# An antibody Fv against the Aip3p/Bud6 N-terminal domain-containing protein

The starting design is an antibody Fv whose heavy-chain CDR-H3 loop lies against the target's helices, flanked by loops from both chains. The target is an Aip3p/Bud6 N-terminal domain-containing protein from Agaricales, possibly just one domain of it.

Target sequence: MYASYSTPAPSSRTSTSSTNTNNSSGYNGSQKSLAPGDVPTLVHNLLSSTKQLQEILRQWSLNQATESQVSDVYVQVGTEFNAIIGAFAYHQIDLSDIHSIPQELRTVLENCLAQEPSSEVFQSFAPEMKKIFYKLLKGLQSRQAAWRAVVNREAPSDSR

Starting design: VH: EVKLEESGGGLVQAGGSMKLSCVASGFDFSKFYMNWVRQSPEKGLEWVAEIKNKNRKYATHYAESVKGRFSISRDDSRSTVYLQMNNLRAEDTGIYYCTRSTVIERYVLEYWGQGTSVTVSS VL: DIVLTQSPASLAVSPGQRATISCRPSESRSSKRIYYVNWFQQKPGQPPKLLIYANNYRFSGVPARFTGSGSGTDFSLNIHPMEEDDIAMYFCQQLFGNSYTFGGGTKLEIK

Here is the predicted structure of the unmutated complex.
């Protein structure tokens, strides 16, 4: 279970990055230093999308989903991952230890999808995927203290 | 290091035939999709053909402008993709590049060769 | 068939300034607000080089001054700050169905 991420008080929350992150990317083509989207929401969305990726790959292994559908979910994970990297960088929280996760996922998925769909193929790649998702989760969990410090700096003093 | 090296271009008369080759190295060729893209001053970049991998039964797709005249094929044991061009026309003149994509990111044409020049004289 | 309309055909920008290149597909390939528009740079005598894929992902080794953005059927490549090394042709591209389609290109020059 991933670590809890708290939300700043509503008066300090802004979605100015939503105009730059309609696709949840932290690299949306502008010179401006933007406040990112809501970090707890971004973390929730990314972790939810990693579950969707496992599920769509399982469906592929049963001939219930296409490679294109798996690809769409993988790209969604990458977009949400980049948004989180950008959001944490905005708050000066480094995630360099997990920057490799999209490439690690790509490698596993390319190897898996190169084979004929079957439950045996899915089961042979599932442990490696779970290892990568665990690495993501641990990387996010290890930044909980730094994130709580950001929340405390931005919270109204009377919001106890 | 990913490398793609095209060859087989040159001068050919209209109505003639020519076969291009692209030799790949630095990656597991058999897992990738391969494409031909051509370029001319008049038409810019124009996709020509795609061939998928073995698990996709080497399925092929062609631009309308070349259907029935061009044939893409591959030999995984030689890490080579081919373009057989028949009934050539002046508008087929250009630089022909090979490029690769993948199953998970088919829409991405990541790496390109230097190209081989094809000139179709009337 | 899908057409990608680029504008302008030619653009001159002073070093340090912003260059903006537009791409308008007649129909966009998308999924859940992710748009599959890619951008290429081509210098004279060289093959195209991938810069941006899926609208706003930079390919490996591409400097941060290159950014992609857009939605719907309106996309742009921004280069800021403009450098002399950025003189090139720029193409947008999309895979729709089984057909890869390229824009007509934009020539970027130093003003």
């Amino acid at each position: 279970m991933y670590a809890s991420y708290s939300t700043p008080a509503p008066s300090s929350r802004t979605s100015t990055s939503s105009t730059n992150t309609n696709n949840s990317s932290g690299y949306n083509g502008s010179q401006k230093s933007l406040a990112p989207g809501d970090v707890p929401t971004l973390v929730h969305n990314l972790l939810s999308s990693t579950k969707q990726l496992q599920e769509i790959l399982r469906q592929w292994s049963l001939n219930q989903a296409t490679e294109s559908q798996v690809s769409d979910v993988y790209v969604q994970v990458g977009t949400e991952f980049n948004a989180i990297i950008g959001a944490f960088a905005y708050h000066q929280i480094d995630l360099s230890d997990i920057h490799s996760i999209p490439q690690e996922l790509r490698t596993v998925l390319e190897n898996c999808l190169a084979q004929e769909p079957s439950s045996e193929v899915f089961q042979s790649f599932a442990p490696e995927m779970k290892k990568i998702f665990y690495k993501l989760l641990k990387g996010l969990q290890s930044r909980q203290a730094a994130w709580r410090a950001v929340v405390n700096r931005e919270a109204p003093s009377d919001s106890r | 290091e990913v490398k793609l090296e095209e060859s087989g271009g040159g001068l050919v008369q209209a109505g003639g035939s020519m076969k291009l080759s692209c030799v790949a190295s630095g990656f597991d060729f058999s897992k990738f999709y391969m494409n031909w893209v051509r370029q001319s001053p008049e038409k810019g970049l124009e996709w020509v053909a795609e061939i998928k991998n073995k698990n996709r039964k080497y399925a092929t797709h062609y631009a309308e402008s070349v259907k029935g005249r061009f044939s893409i094929s591959r030999d995984d044991s030689r890490s080579t993709v081919y373009l057989q061009m028949n009934n050539l026309r002046a508008e087929d003149t250009g630089i022909y590049y090979c490029t690769r994509s993948t199953v998970i990111e088919r829409y991405v044409l990541e790496y390109w060769g230097q190209g081989t020049s094809v000139t179709v004289s009337s | 068939d899908i057409v990608l309309t680029q504008s302008p055909a030619s653009l001159a920008v002073s070093p340090g300034q912003r260059a903006t290149i537009s791409c308008r597909p007649s129909e966009s390939r998308s999924s859940k607000r992710i748009y599959y528009v890619n951008w290429f740079q081509q210098k004279p005598g060289q093959p195209p080089k991938l810069l941006i894929y899926a609208n706003n992902y930079r390919f490996s080794g591409v400097p941060a001054r290159f950014t992609g953005s857009g939605s719907g059927t309106d996309f742009s490549l921004n280069i800021h700050p403009m450098e002399e090394d950025d003189i090139a042709m720029y193409f947008c591209q999309q895979l729709f169905g089984n057909s890869y389609t390229f824009g007509g290109g934009t020539k970027l020059e130093i003003k």

Numbering is sequential along each chain. Heavy-chain Ile104 nestles among target residues including Val70, Tyr74, Leu109 and Leu113. Around it, heavy-chain Arg56 forms a salt bridge with target Glu67, and heavy-chain Glu105 and Glu110 pair with target Arg106. Light-chain Ile34 and Tyr36 cover target Val75.

All structures and the effects of all edits are computed by a prediction model rather than measured. Each candidate is compared with the baseline, the best design so far.

## CDR-H3 and the neighbouring light-chain loops

What does heavy-chain I104M do? The predicted effect is negative. Methionine keeps target Tyr74 and Leu109 and reaches Arg106, but gives up Val70, Leu113 and the backbone hydrogen bond to Ser71. Branched isoleucine probably fits this hydrophobic patch better than a long, flexible side chain.

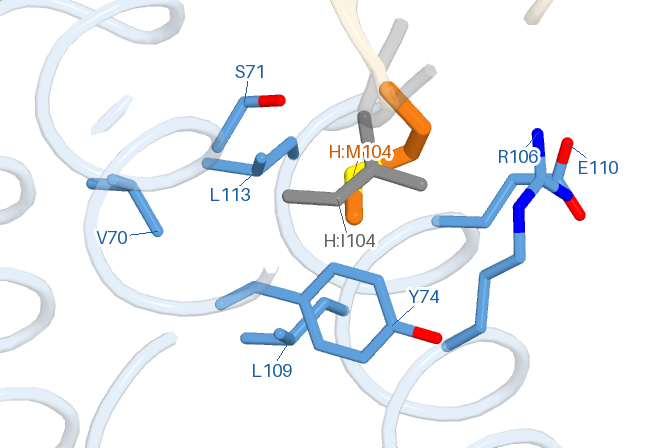
Heavy-chain I104M, with the old side chain gray, the new one orange, and target residues including Val70, Tyr74 and Leu113 blue. Only one of the repeated predictions is pictured each time, with dashes for its possible hydrogen bonds; a bond that most other predictions lack is treated as absent in the text.

How does light-chain I34N/N56H fare? The modelled interface deteriorates sharply. Polar Asn34 loses isoleucine's packing against target Val75 and Gln76, while position 56, previously marginal, settles against target Thr79 and Asn82. The Fv shifts, and heavy-chain Glu105 loses its salt bridge. Either edit could be responsible.

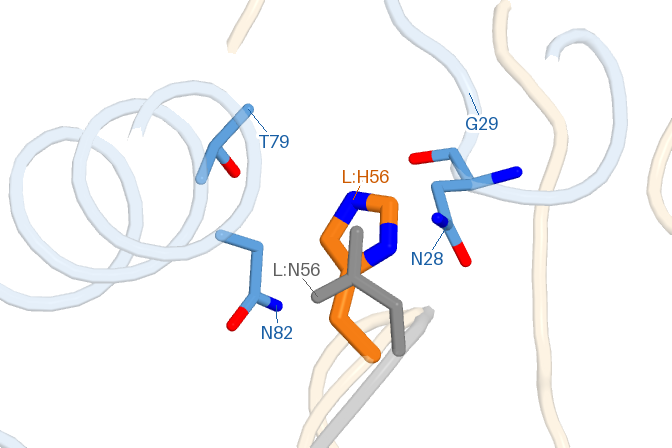
Light-chain N56H near target Thr79 and Asn82, with the old binder laid onto the new pose.

What follows from heavy-chain Y107F with light-chain V37I? The pair is predicted to be beneficial and joins the baseline. Phe107 lacks tyrosine's hydroxyl but still rests on target Val75, and neither residue at light-chain 37 makes a lasting target contact. The pose changes, but the contacts do not explain the gain or show which edit supplies it.

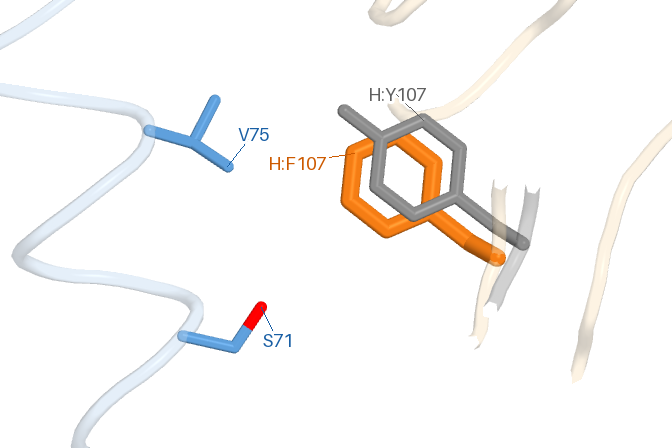
Heavy-chain Y107F beside target Ser71 and Val75.

## CDR-L1 at target Asp72 and Val75

What happens with light-chain Y36N? The predicted effect is strongly negative. Tyrosine hydrogen-bonds to target Asp72 while lying against Val75, whereas asparagine only grazes that valine. It is polar too, but seems too short for either job.

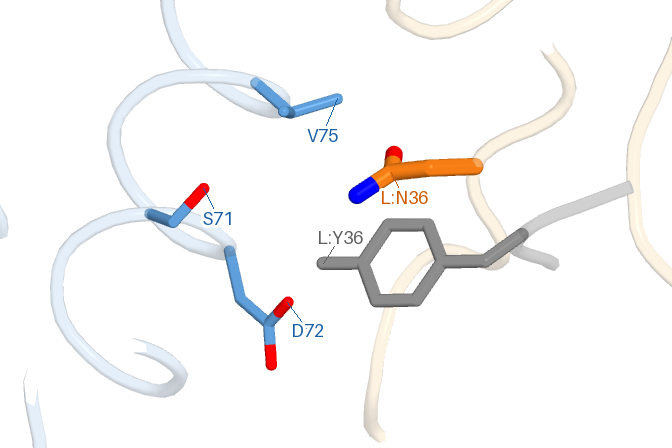
Light-chain Y36N with target Ser71, Asp72 and Val75.

How does light-chain Y36E compare with the baseline? The modelled interface deteriorates. Both tyrosine contacts disappear, and a negative charge now sits near target Asp72, probably repelling it. In the shifted pose, light-chain Arg33 pairs with that aspartate, which may soften the loss.

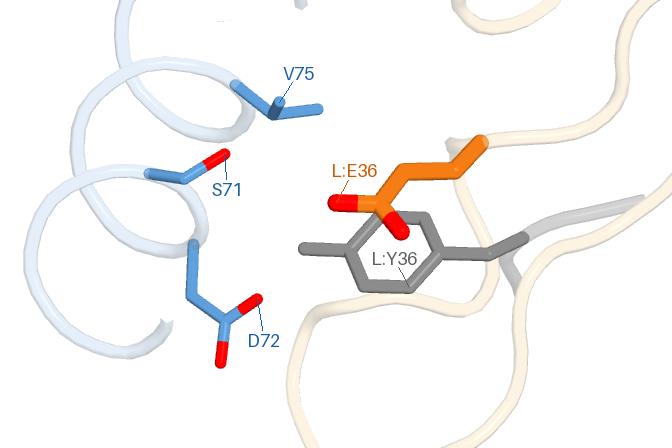
Light-chain Y36E with target Ser71, Asp72 and Val75.

## The CDR-H3 tip and CDR-L2

What does heavy-chain V103K bring? It is predicted to be highly deleterious. Lysine retains valine's contacts with target Glu67 and Leu113, adding Ala114 and a backbone hydrogen bond to target Glu110. However, heavy-chain Asn55 and Arg56 lose contacts with the target's Gln115–Glu116 loop, suggesting that the longer side chain displaces CDR-H2.

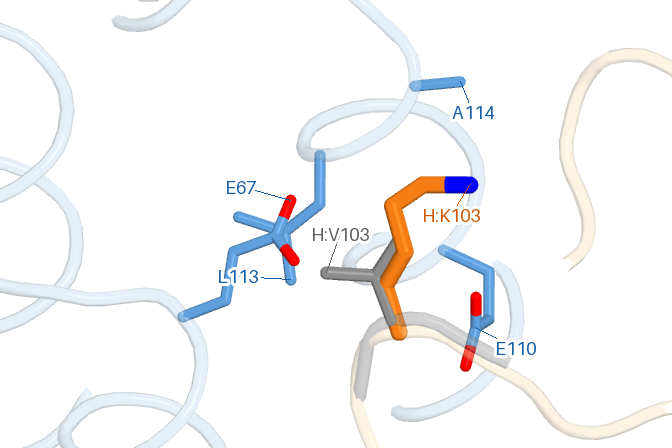
Heavy-chain V103K among target Glu67, Glu110, Leu113 and Ala114.

What if heavy-chain I104D accompanies light-chain N56E? The modelled interface deteriorates severely. No reliable pose emerges, so the new contacts are unknown. Ile104 occupies a hydrophobic patch and Asn56 only brushes the target, making a buried charge at 104 a plausible cause, though this candidate does not separate the edits.

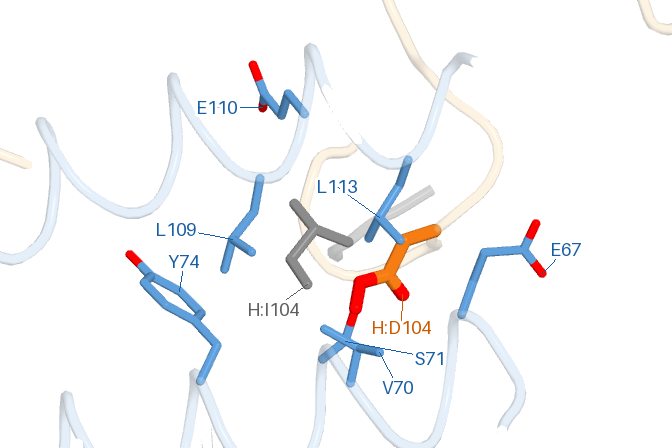
Heavy-chain I104D with target residues including Val70, Tyr74, Leu109 and Leu113.

What is the effect of light-chain Y57L? The modelled interface improves, and the edit is carried forward. Leucine touches target Asn82, as tyrosine does in the baseline, while light-chain Ser31 gains a hydrogen bond to target Asp72. The smaller side chain may let the light chain settle more comfortably.

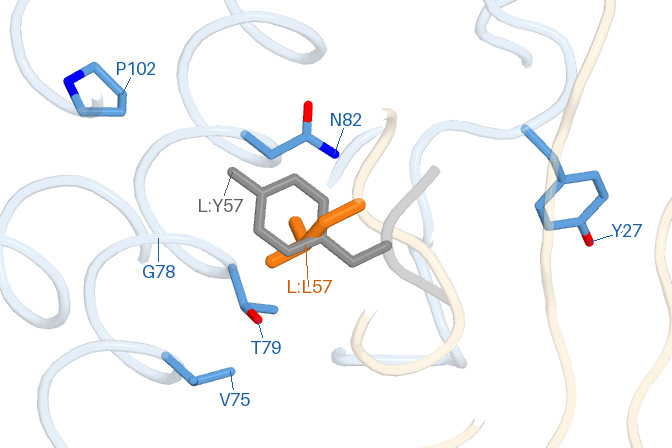
Light-chain Y57L with target residues including Val75, Gly78, Thr79 and Asn82.

How does light-chain A54F/N56Q perform? Its predicted effect is markedly negative. Phe54 presses on target Val75, which alanine only skims, and position 56 remains peripheral. Meanwhile, heavy-chain Phe107 and light-chain Tyr36 both lose their packing on that valine. The new ring may crowd them out, although N56Q could also contribute.

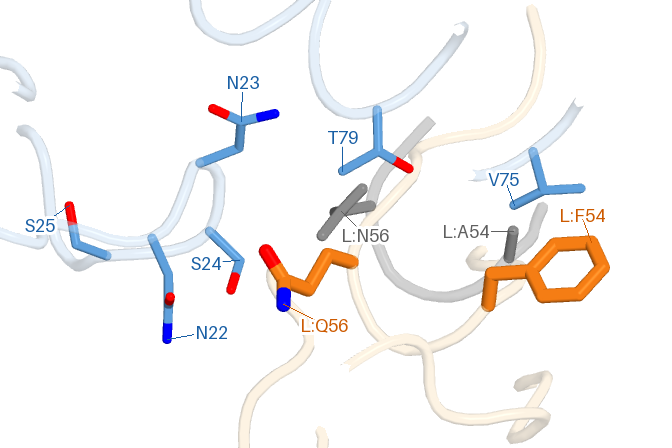
Light-chain A54F/N56Q with target residues including Asn22, Val75 and Thr79.

## CDR-H3 and CDR-H2 across the helices and adjoining loop

What comes of heavy-chain E110D? It is predicted to be strongly deleterious. Like glutamate, aspartate bridges to target Arg106 while lying near the like charge of target Glu110, so local contacts do not explain the result. Its shorter reach may pull the Fv out of position: heavy-chain Arg56 loses hydrogen bonds to the target backbone, and heavy-chain Ile104 leaves target Val70.

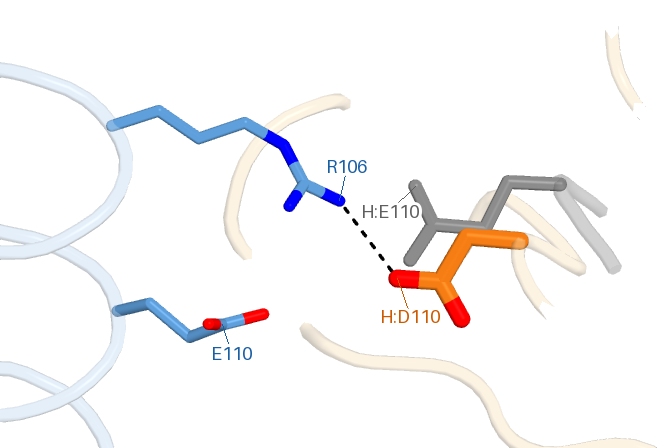
Heavy-chain E110D beside target Arg106 and Glu110.

What does heavy-chain F107N change? The modelled interface deteriorates. Phenylalanine rests on target Val75, but asparagine finds no stable partner, and new contacts elsewhere with target Asp72 do not compensate. Tyrosine and phenylalanine both reach the valine, suggesting that a broad aromatic surface suits this position.

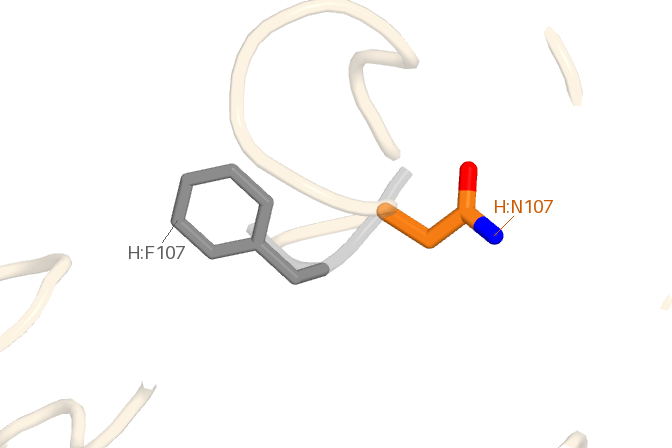
Heavy-chain F107N, with the old binder laid onto the new pose and no target residue near enough to draw.

How does heavy-chain N55D/R56P fare? The predicted effect is large and negative. Asp55 stays against the target but lacks asparagine's hydrogen bond to the Ala114 backbone. Pro56 forfeits arginine's salt bridge to target Glu67 and its bonds to the Leu113 and Gln115 backbone. Neither new side chain normally donates hydrogen bonds, so both may contribute.

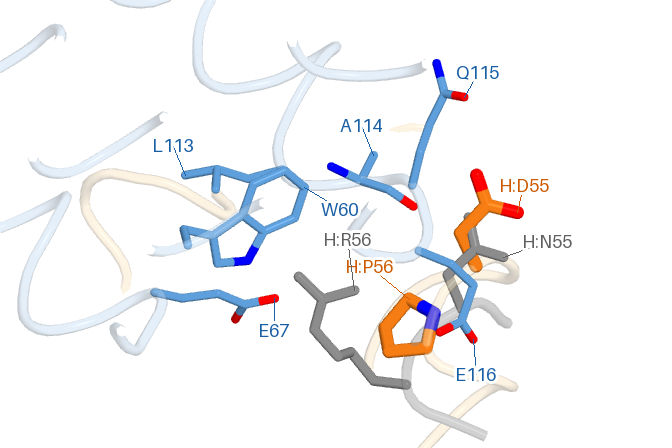
Heavy-chain N55D/R56P with target residues including Glu67, Leu113, Ala114 and Gln115.

What about heavy-chain V103M? The modelled interface deteriorates greatly. Methionine touches target Glu67 and Leu113 just as valine does, but the pose moves. Heavy-chain Phe107 leaves target Val75, and heavy-chain Glu105 loses its hydrogen bond to target Tyr74. Since neutral methionine and charged lysine both fare poorly here, length is the likelier problem.

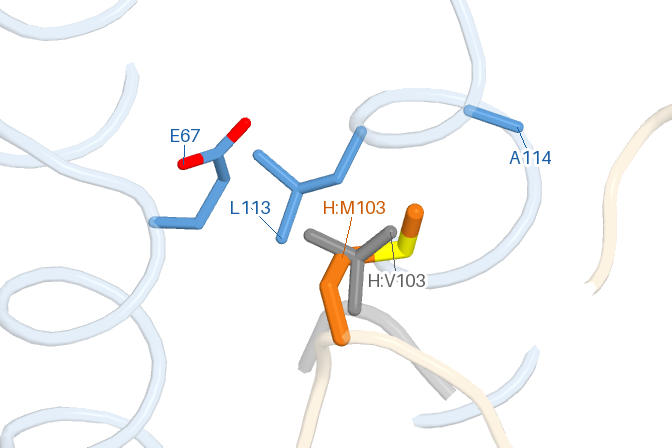
Heavy-chain V103M beside target Glu67, Leu113 and Ala114.

What results from heavy-chain R100D? It is predicted to be neutral, and the baseline keeps arginine. The edit removes a positive charge near target Arg106, but aspartate makes no lasting contact, and heavy-chain Glu105 loses its packing against that target residue. Any relief from repulsion appears small or offset.

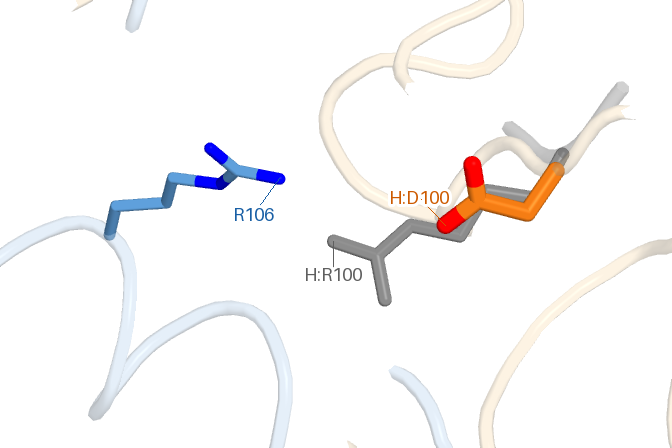
Heavy-chain R100D near target Arg106.

What happens when heavy-chain N55A joins light-chain N56S? The predicted effect is negative. Ala55 still touches target Gln115 and Glu116 but loses the hydrogen bond to Ala114. Ser56 gains a backbone bond to target Asn82, which asparagine only grazes, while CDR-H3 loses bonds to target Ser71 and Tyr74. The losses seem to outweigh the gains, with each edit's share unresolved.

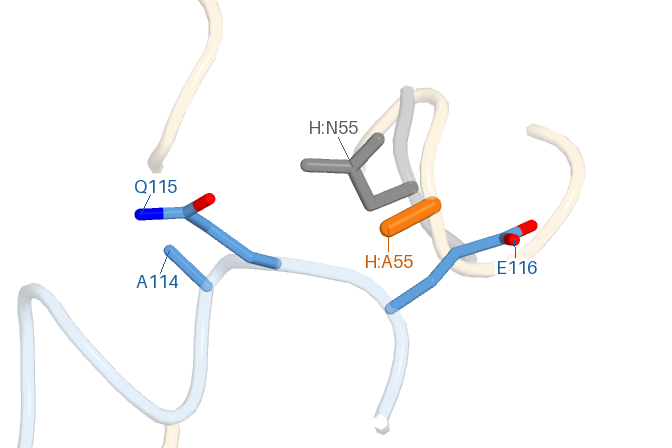
Heavy-chain N55A beside target Ala114, Gln115 and Glu116.

How does heavy-chain V103W/E110Y turn out? This candidate is predicted to be severely deleterious. Tryptophan extends valine's contacts to target Ser71 and Leu109, while tyrosine trades the salt bridge with target Arg106 for a hydrogen bond to target Glu110. Heavy-chain Arg56 again loses its hold on the target backbone. Added bulk, the missing charge pair or both may be responsible.

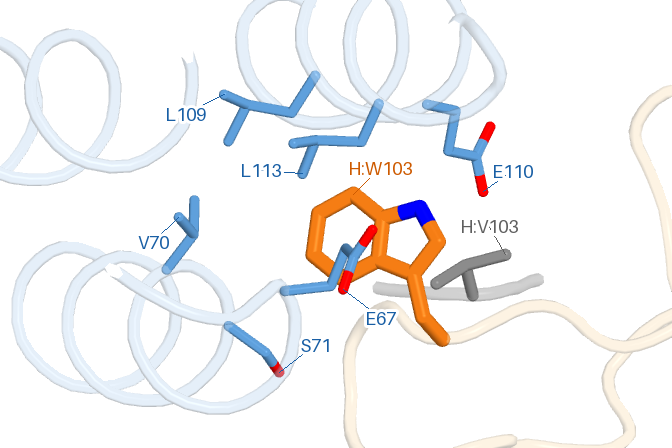
Heavy-chain V103W near target Glu67, Ser71, Leu109 and Leu113, with the old binder laid onto the new pose.

What does heavy-chain V103P/E105G do? The modelled interface improves, and both edits enter the baseline. Compact proline preserves valine's contacts with target Glu67 and Leu113. Glycine surrenders glutamate's interactions with target Tyr74 and Arg106, but its backbone bonds to target Ser71, as does that of heavy-chain Arg106, replacing the bond from heavy-chain Ile104. Proline restricts a backbone and glycine frees it, so together they may reshape the loop to suit the helix. Neither can be credited alone.

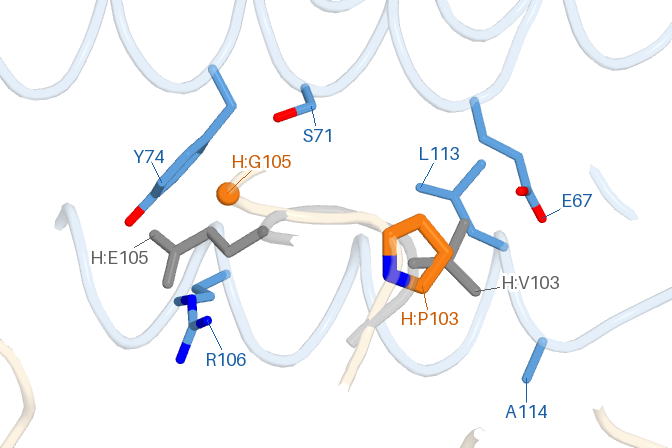
Heavy-chain V103P/E105G with target residues including Glu67, Ser71, Tyr74 and Arg106.

## The whole interface

The best design carries heavy-chain V103P/E105G/Y107F and light-chain V37I/Y57L. Its interface is confidently modelled and predicted to be far better than the starting one.

Final design: VH: EVKLEESGGGLVQAGGSMKLSCVASGFDFSKFYMNWVRQSPEKGLEWVAEIKNKNRKYATHYAESVKGRFSISRDDSRSTVYLQMNNLRAEDTGIYYCTRSTPIGRFVLEYWGQGTSVTVSS VL: DIVLTQSPASLAVSPGQRATISCRPSESRSSKRIYYINWFQQKPGQPPKLLIYANNLRFSGVPARFTGSGSGTDFSLNIHPMEEDDIAMYFCQQLFGNSYTFGGGTKLEIK

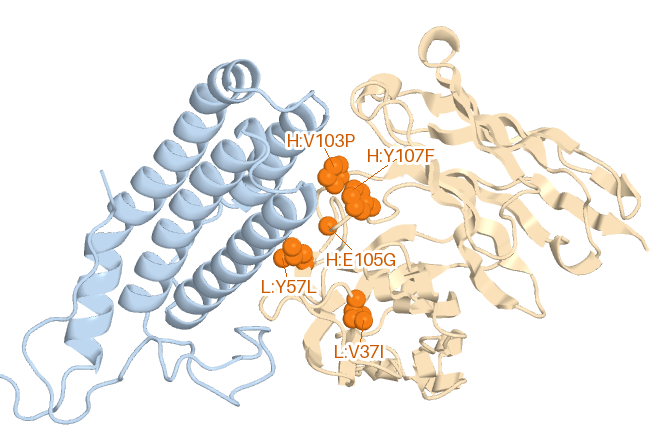
The final complex, with the target pale blue, the binder pale orange and side chains that differ from the start as orange spheres.

Against this target, the predictions favor a hydrophobic centre with closely matched shapes. Heavy-chain Ile104 sits against target Tyr74, Leu109 and Leu113, beside a compact valine or proline at heavy-chain 103, the proline favored in combination with Gly105. Target Val75 is best covered by the rings of heavy-chain Phe107 and light-chain Tyr36 in earlier baselines, and by light-chain Ile34, Tyr36, Ala54 and Leu57 in the final pose.

Around this centre, they favor polar side chains with suitable reach: light-chain Tyr36 for target Asp72, heavy-chain Asn55 and Arg56 as donors to the target backbone, that same arginine for target Glu67, and heavy-chain Glu110 for target Arg106.

They disfavor long side chains at heavy-chain 103, replacing heavy-chain Ile104, shortening heavy-chain Glu110, and exchanging the rings at light-chain 36 or heavy-chain 107 for smaller polar groups. Extra contacts at one position seem to offer little when they unseat the neighbouring loops.